Engineer: A tryptophan in a helix marks this site, along with a nearby strand bearing methionine, valine and isoleucine. The target is a cupin domain-containing protein from Amycolatopsis, possibly just one domain of it, and the binder is a nanobody.

Target sequence: MSLVTLSEAPAIDNNNGFVFRPLAVPSRGSTELAIWQLEVAPGAKSERHTVSKEEVFLLRAGSISIEVGDEAHSPAVGDAVILPPETPLLLSNPGDEPAVLTVCTSRGIEGKLNGMVIAPPWAQ

Starting nanobody: QVQLQESGGGLVEAGGSLRLSCLGSGLITSFYAVGWFRQAPGKEREFVASIRTRSGITNYADSVKGRFTISRDNAKNTVYLQMSSLKPEDTAVYYCAGAYSTGSSVWGQGTQVTVSS

How do they meet?

Analyst: The structures and binding effects discussed here are all inferred by computation, not observed. Numbering runs sequentially along each chain, with no antibody scheme.

The tryptophan is target W122, and binder T102 in CDR3 rests against it and target N14. Binder F37, S50 and A99 gather around target M116, while binder R52 forms a salt bridge with target E110.

Engineer: Take that T102, against target N14 and W122. Should I expect T102→N to leave binding intact, or change it?

Analyst: Change it, for the worse, by prediction. The mutant has no reliable pose, so its contacts cannot explain the result. Asparagine is more polar and lacks threonine's methyl group, which may make it a poorer neighbour for tryptophan. The starting design remains the incumbent, our best so far.

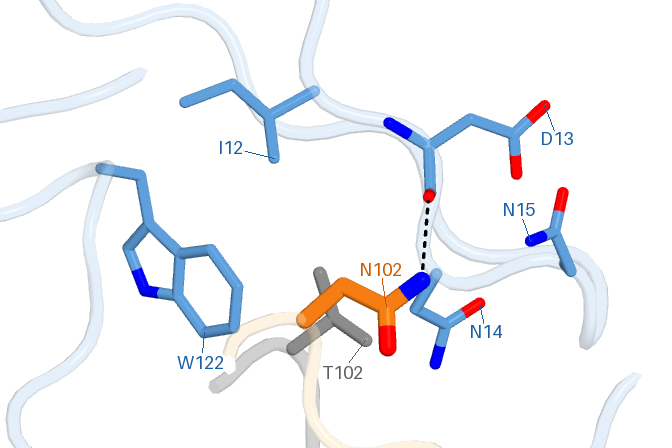
Binder T102→N near target I12, N14 and W122, with the old side chain gray, the new one orange and target residues blue. These views use one predicted model apiece and draw its polar contacts as dashes; the description keeps to bonds found in a majority of the models.

Engineer: Binder Y32 in CDR1 lies against target I118 and A119. Classify the predicted effect of Y32→L on binding as increased, decreased or unchanged.

Analyst: Decreased, by a large margin. No dependable placement emerges. Leucine is hydrophobic enough for these neighbours, so my guess is that the tyrosine ring's reach or flat shape matters. Y32 stays.

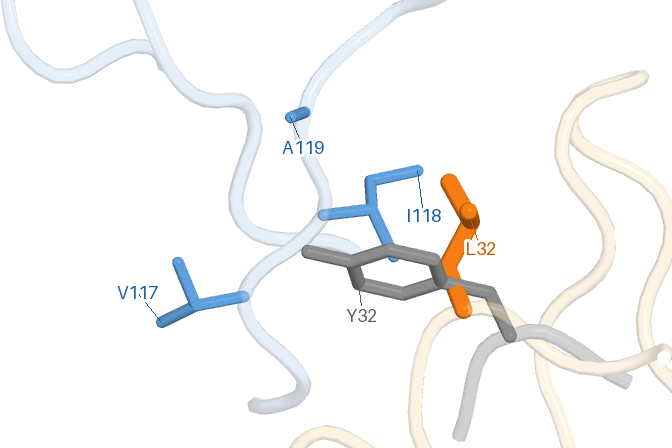
Binder Y32→L beside target V117, I118 and A119.

Engineer: Binder S104 in CDR3 only grazes target N14. Does S104→Q help or hurt?

Analyst: It helps greatly in the prediction, and this mutant becomes the incumbent. Glutamine brushes target N14, N16, E47 and L113, and binder Y32 picks up target V117. A longer polar side chain may suit this mostly polar patch, though such light contacts hardly explain so large a gain.

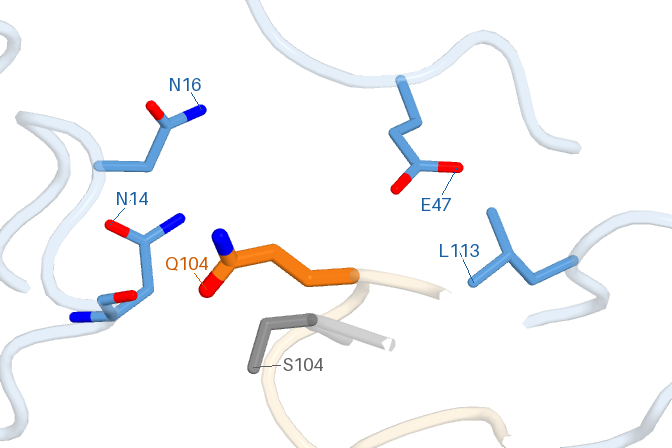
Binder S104→Q among target N14, N16, E47 and L113.

Engineer: With Q104 carried forward, binder T102 still meets target N14 and W122. Describe the predicted binding consequence of T102→N on this background.

Analyst: Decline. It is a large one, and again the pose is uncertain. The gain from Q104 apparently does not make asparagine acceptable here, so threonine stays.

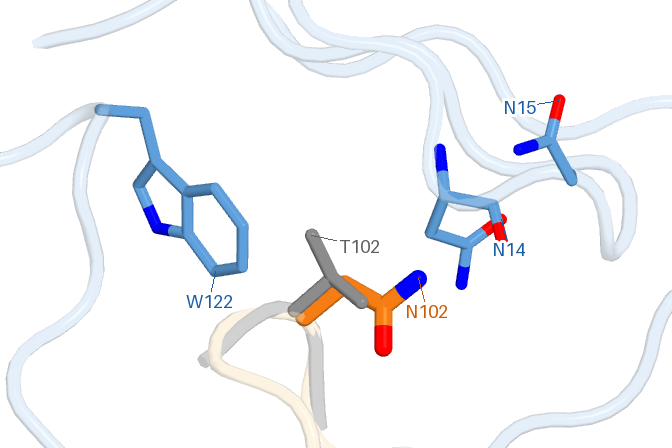
Binder T102→N near target N14, N15 and W122, with the mutant laid onto the earlier design's pose.

Engineer: Binder A97, at the base of CDR3, just reaches target M116. Should I expect A97→L to leave binding intact, or change it?

Analyst: Expect a change, much for the worse. Leucine does press against M116, and binder S101 gains target P121. But binder S105 loses its backbone hydrogen bond to target E47, and binder Y32 and W107 lose target V117 and N114, respectively. The added bulk probably buys local packing at the expense of the surrounding fit.

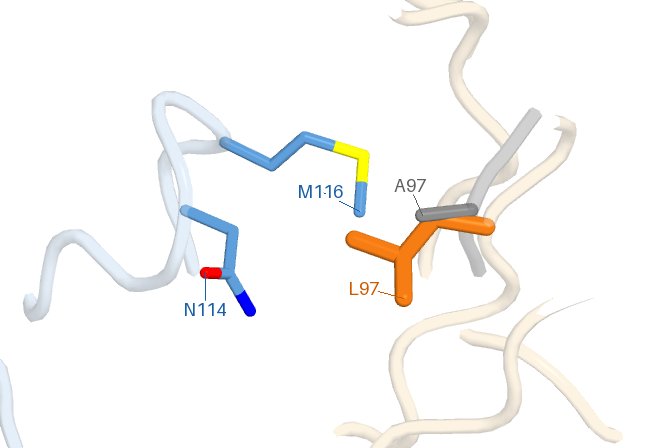
Binder A97→L beside target N114 and M116.

Engineer: Binder V34 in CDR1 also has only marginal contact with target M116. Is predicted binding increased, decreased or unchanged with V34→S?

Analyst: Sharply decreased. Serine keeps the faint contact, and binder R52 and S101 even gain packing against target V117 and P121, respectively. The contacts don't account for the drop. This position usually faces a nanobody's core, so a small polar residue might undermine the support beneath CDR1.

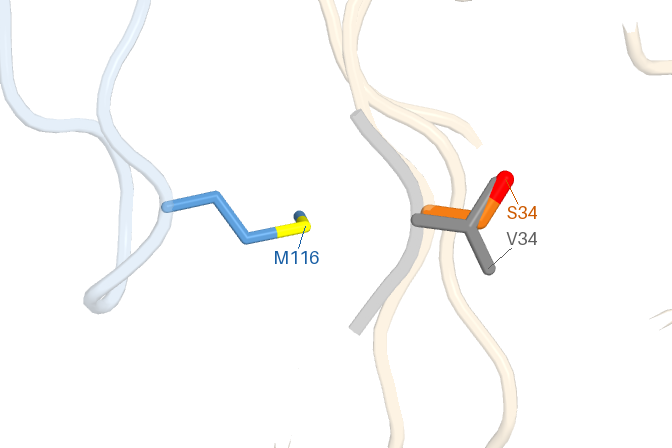
Binder V34→S next to target M116.

Engineer: Binder S105 in CDR3 hydrogen-bonds to target E47, including through the backbone. Does S105→E help or hurt?

Analyst: It is predicted to hurt badly, and there is no trustworthy pose to inspect. A plausible cause is that a small hydrogen-bond donor gives way to a longer, negatively charged side chain beside the target's own glutamate. The incumbent still carries only S104→Q.

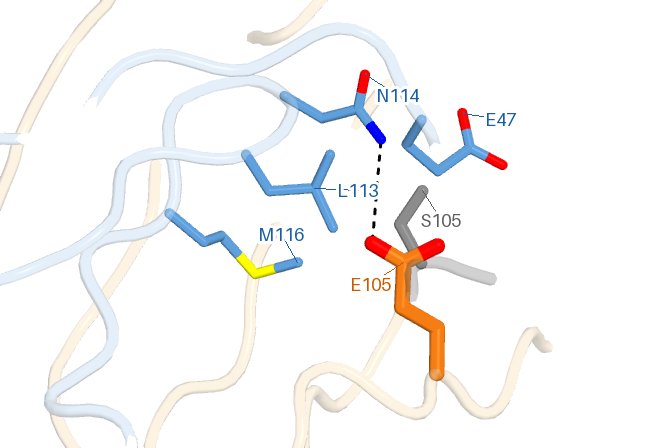
Binder S105→E near target E47, L113, N114 and M116.

Engineer: Back at binder T102, beside target N14 and W122, what verdict describes the expected effect of T102→D on binding?

Analyst: Decline. The fall is steep, and the mutant cannot be placed with confidence. Aspartate resembles asparagine in shape and adds a charge that is costly to shield from water. Both may lack the nonpolar surface that threonine offers W122.

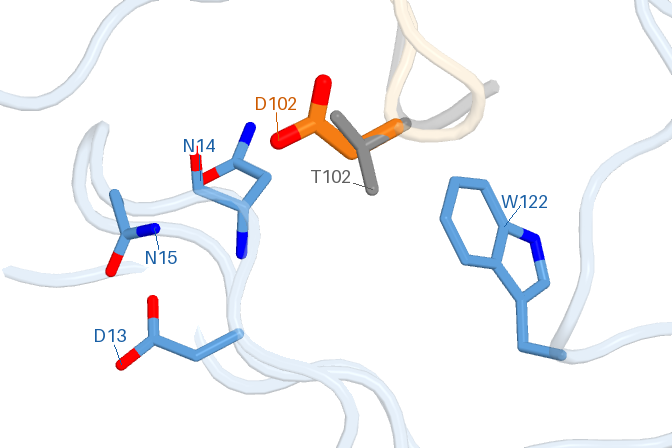
Binder T102→D near target D13, N14, N15 and W122, with the mutant laid onto the earlier design's pose.

Engineer: Binder G103 in CDR3 skims target E47, L113 and I118. Should I expect G103→Y to leave binding intact, or change it?

Analyst: Change it, for the better, as modelled. Tyrosine reaches target F18, F20, L38, S46, H49 and L91, and its backbone hydrogen-bonds to that of E47. Filling a largely hydrophobic space that glycine leaves empty is the likely benefit.

Elsewhere, binder Y32 trades target V117 and A119 for P121, and binder T102 loses target N14. Binder R52 gains the salt bridge to target E110, and binder A99 meets target I118. The incumbent is now G103→Y + S104→Q.

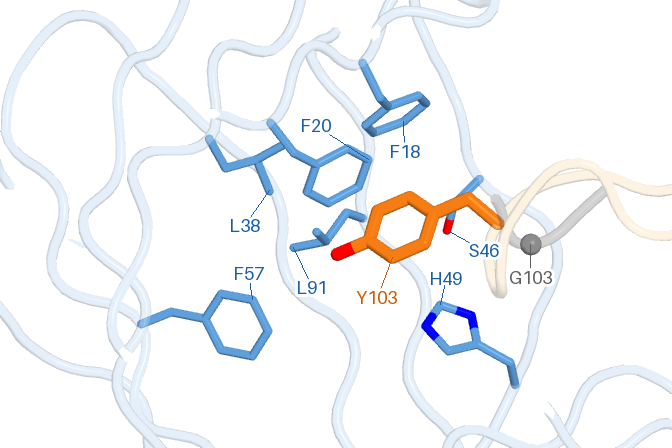
Binder G103→Y among target F18, F20, L38, S46, H49 and L91.

Engineer: So binder Y103 now sits by target F18, F20 and H49. Classify the predicted effect of Y103→L on binding.

Analyst: Increased. Leucine keeps H49 but otherwise takes different target partners, G111, I118 and W122, giving up the backbone bond to E47. Binder S101 settles against target P121, and binder T102 against N14 and W122. The contacts that binder Y32, R52 and A99 gain with tyrosine disappear.

I infer that leucine fits beside the tryptophan in a way that also seats its neighbours in the loop. The incumbent becomes G103→L + S104→Q.

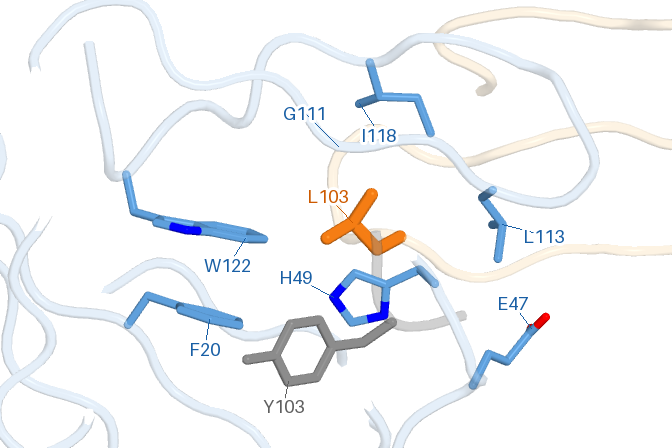
Binder Y103→L among target F20, H49, G111, I118 and W122.

Engineer: With binder L103 nestled among target H49, G111, I118 and W122, does L103→S help or hurt?

Analyst: It hurts, according to the prediction, and the pose shifts. Serine lies against target S46 and H49, with the backbone bond to E47. Binder Y32, R52 and A99 recover the contacts they gain with tyrosine, but binder S101 loses target P121, T102 loses target N14, and Q104 loses a hydrogen bond to the N14 backbone. Serine seems too small to hold leucine's place.

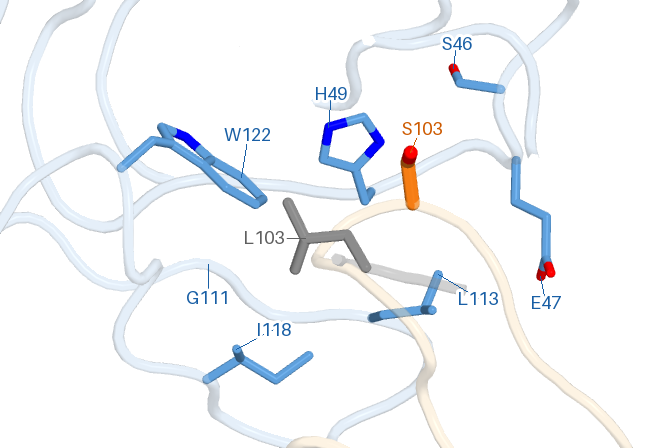
Binder L103→S near target S46, E47, H49, I118 and W122.

Engineer: Binder Y100 in CDR3 makes only glancing contact with target I118. Give me a verdict on the computed binding consequence of Y100→R.

Analyst: Decline. Arginine merely brushes target N14. Binder Y32 gains target P121, and binder R52 bonds to target E110 and the V117 backbone. However, binder S101 and T102 lose their hold on target P121, N14 and W122. The long, charged side chain may unsettle the adjoining stretch of CDR3.

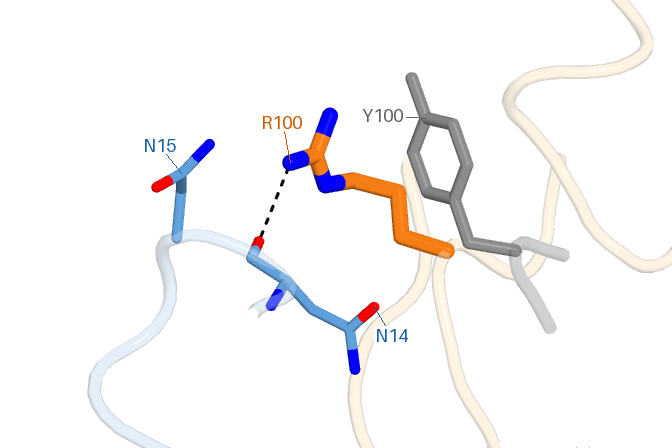
Binder Y100→R beside target N14 and N15.

Engineer: The incumbent still has L103 against target H49, G111, I118 and W122. Should I expect L103→M to leave binding intact, or change it?

Analyst: Expect it to stay about intact. Methionine keeps those partners and adds target L113. A flexible hydrophobic chain of similar size can apparently fill the same space, but the extra contact brings no clear advantage, so leucine stays.

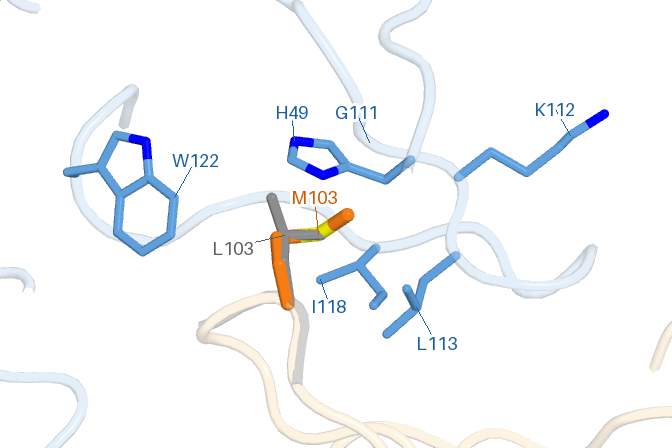
Binder L103→M among target H49, G111, L113, I118 and W122.

Engineer: For that same leucine, between target H49 and W122, would you classify predicted binding after L103→I as increased, decreased or unchanged?

Analyst: Decreased. Isoleucine meets target F18, S46 and H49 and makes the backbone bond to E47. Binder Y32, R52 and A99 gain the same contacts as with serine, while binder S101 and T102 let go of target P121, N14 and W122.

Branching next to the backbone probably prevents leucine's fit. Tyrosine, serine and isoleucine all adopt this alternative arrangement and all trail leucine, so shape appears to matter as well as hydrophobicity.

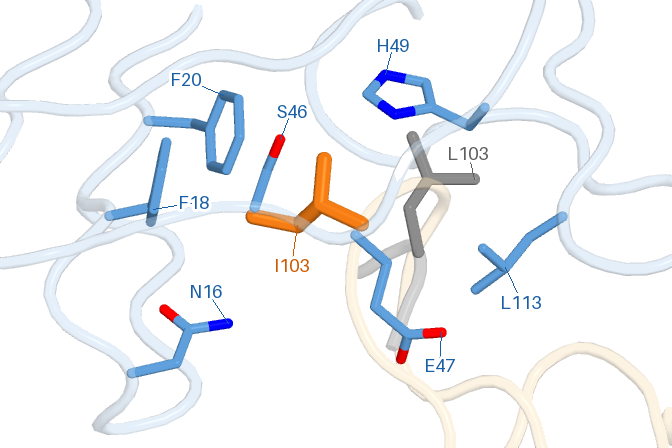
Binder L103→I near target F18, S46, E47 and H49.

Engineer: Return to binder Y100 and its light touch on target I118. Does Y100→N help or hurt?

Analyst: Neither, to any clear degree, in the prediction. Asparagine grazes target N14 and I118. The aromatic ring therefore looks dispensable, which suggests that arginine's trouble comes from its own charge or length. The incumbent keeps Y100.

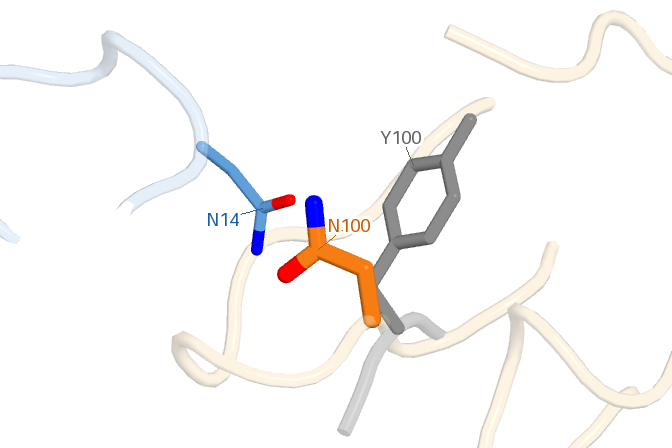
Binder Y100→N next to target N14.

Engineer: Binder Q104 leans on target N14 and hydrogen-bonds to its backbone. Describe the predicted binding consequence of Q104→T.

Analyst: None. It fares about the same, so Q104 stays. Threonine keeps the packing against N14 without the hydrogen bond, implying that this bond adds little with L103 present. Offering a bit more surface than serine may be what matters.

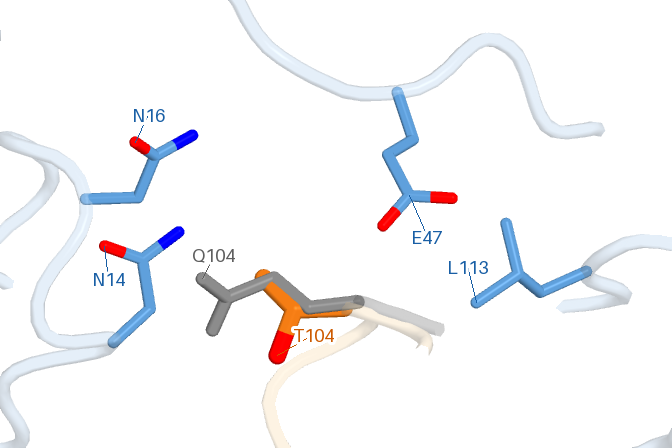
Binder Q104→T among target N14, N16, E47 and L113.

Engineer: In this incumbent, binder T102 touches target N14 and W122. Should I expect T102→P to leave binding intact, or change it?

Analyst: Change it, for the worse, as computed. Proline contacts target G111, I118, P120 and W122, while binder L103 loses G111 and I118 and binder S101 loses target P121. Binder Y32, A33 and R52 gain target P121, M116 and E110, respectively, without making up the difference. The rigid ring may reshape the loop and take over part of leucine's space.

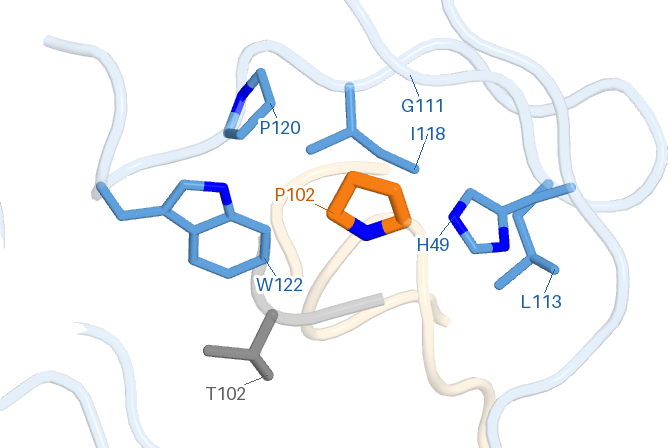
Binder T102→P near target G111, I118, P120 and W122, with the old binder laid onto the new pose.

Engineer: Which design comes out best overall?

Analyst: G103→L + S104→Q. It is predicted to bind far better than the start, and its interface is modelled with confidence.

Final sequence: QVQLQESGGGLVEAGGSLRLSCLGSGLITSFYAVGWFRQAPGKEREFVASIRTRSGITNYADSVKGRFTISRDNAKNTVYLQMSSLKPEDTAVYYCAGAYSTLQSVWGQGTQVTVSS

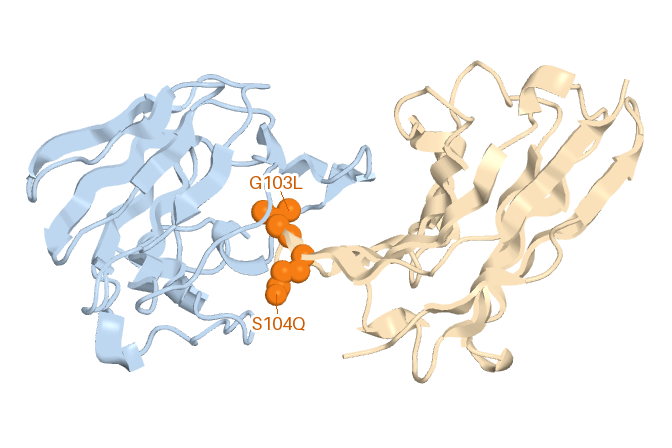
The whole final complex, with the target pale blue, the binder pale orange and the side chains of G103→L + S104→Q as orange spheres.

Engineer: What does this target want from a binder?

Analyst: The predictions favor leucine or methionine at binder position 103, lodged among target H49, G111, I118 and W122. Around it, they favor binder S101 against target P121, threonine at 102 against target N14 and W122, glutamine or threonine at 104 against N14, and a small hydrogen-bonding serine at 105 facing target E47.

Along the target's strand, the favored design keeps aromatic binder Y32 on I118 and binder F37, S50 and A99 around M116, with framework F37 and W107 covering target N114. Of these, only Y32 is probed by a substitution. Binder position 100 accepts tyrosine or asparagine.

In the binder, the predictions disfavor leucine at 32 or 97, serine at 34, arginine at 100, asparagine, aspartate or proline at 102, and glutamate at 105. At 103, serine, isoleucine and tyrosine all fall short of leucine. Once CDR3 sits against target W122 and N14, contacts gained elsewhere, even a salt bridge, are not expected to repay disturbing it.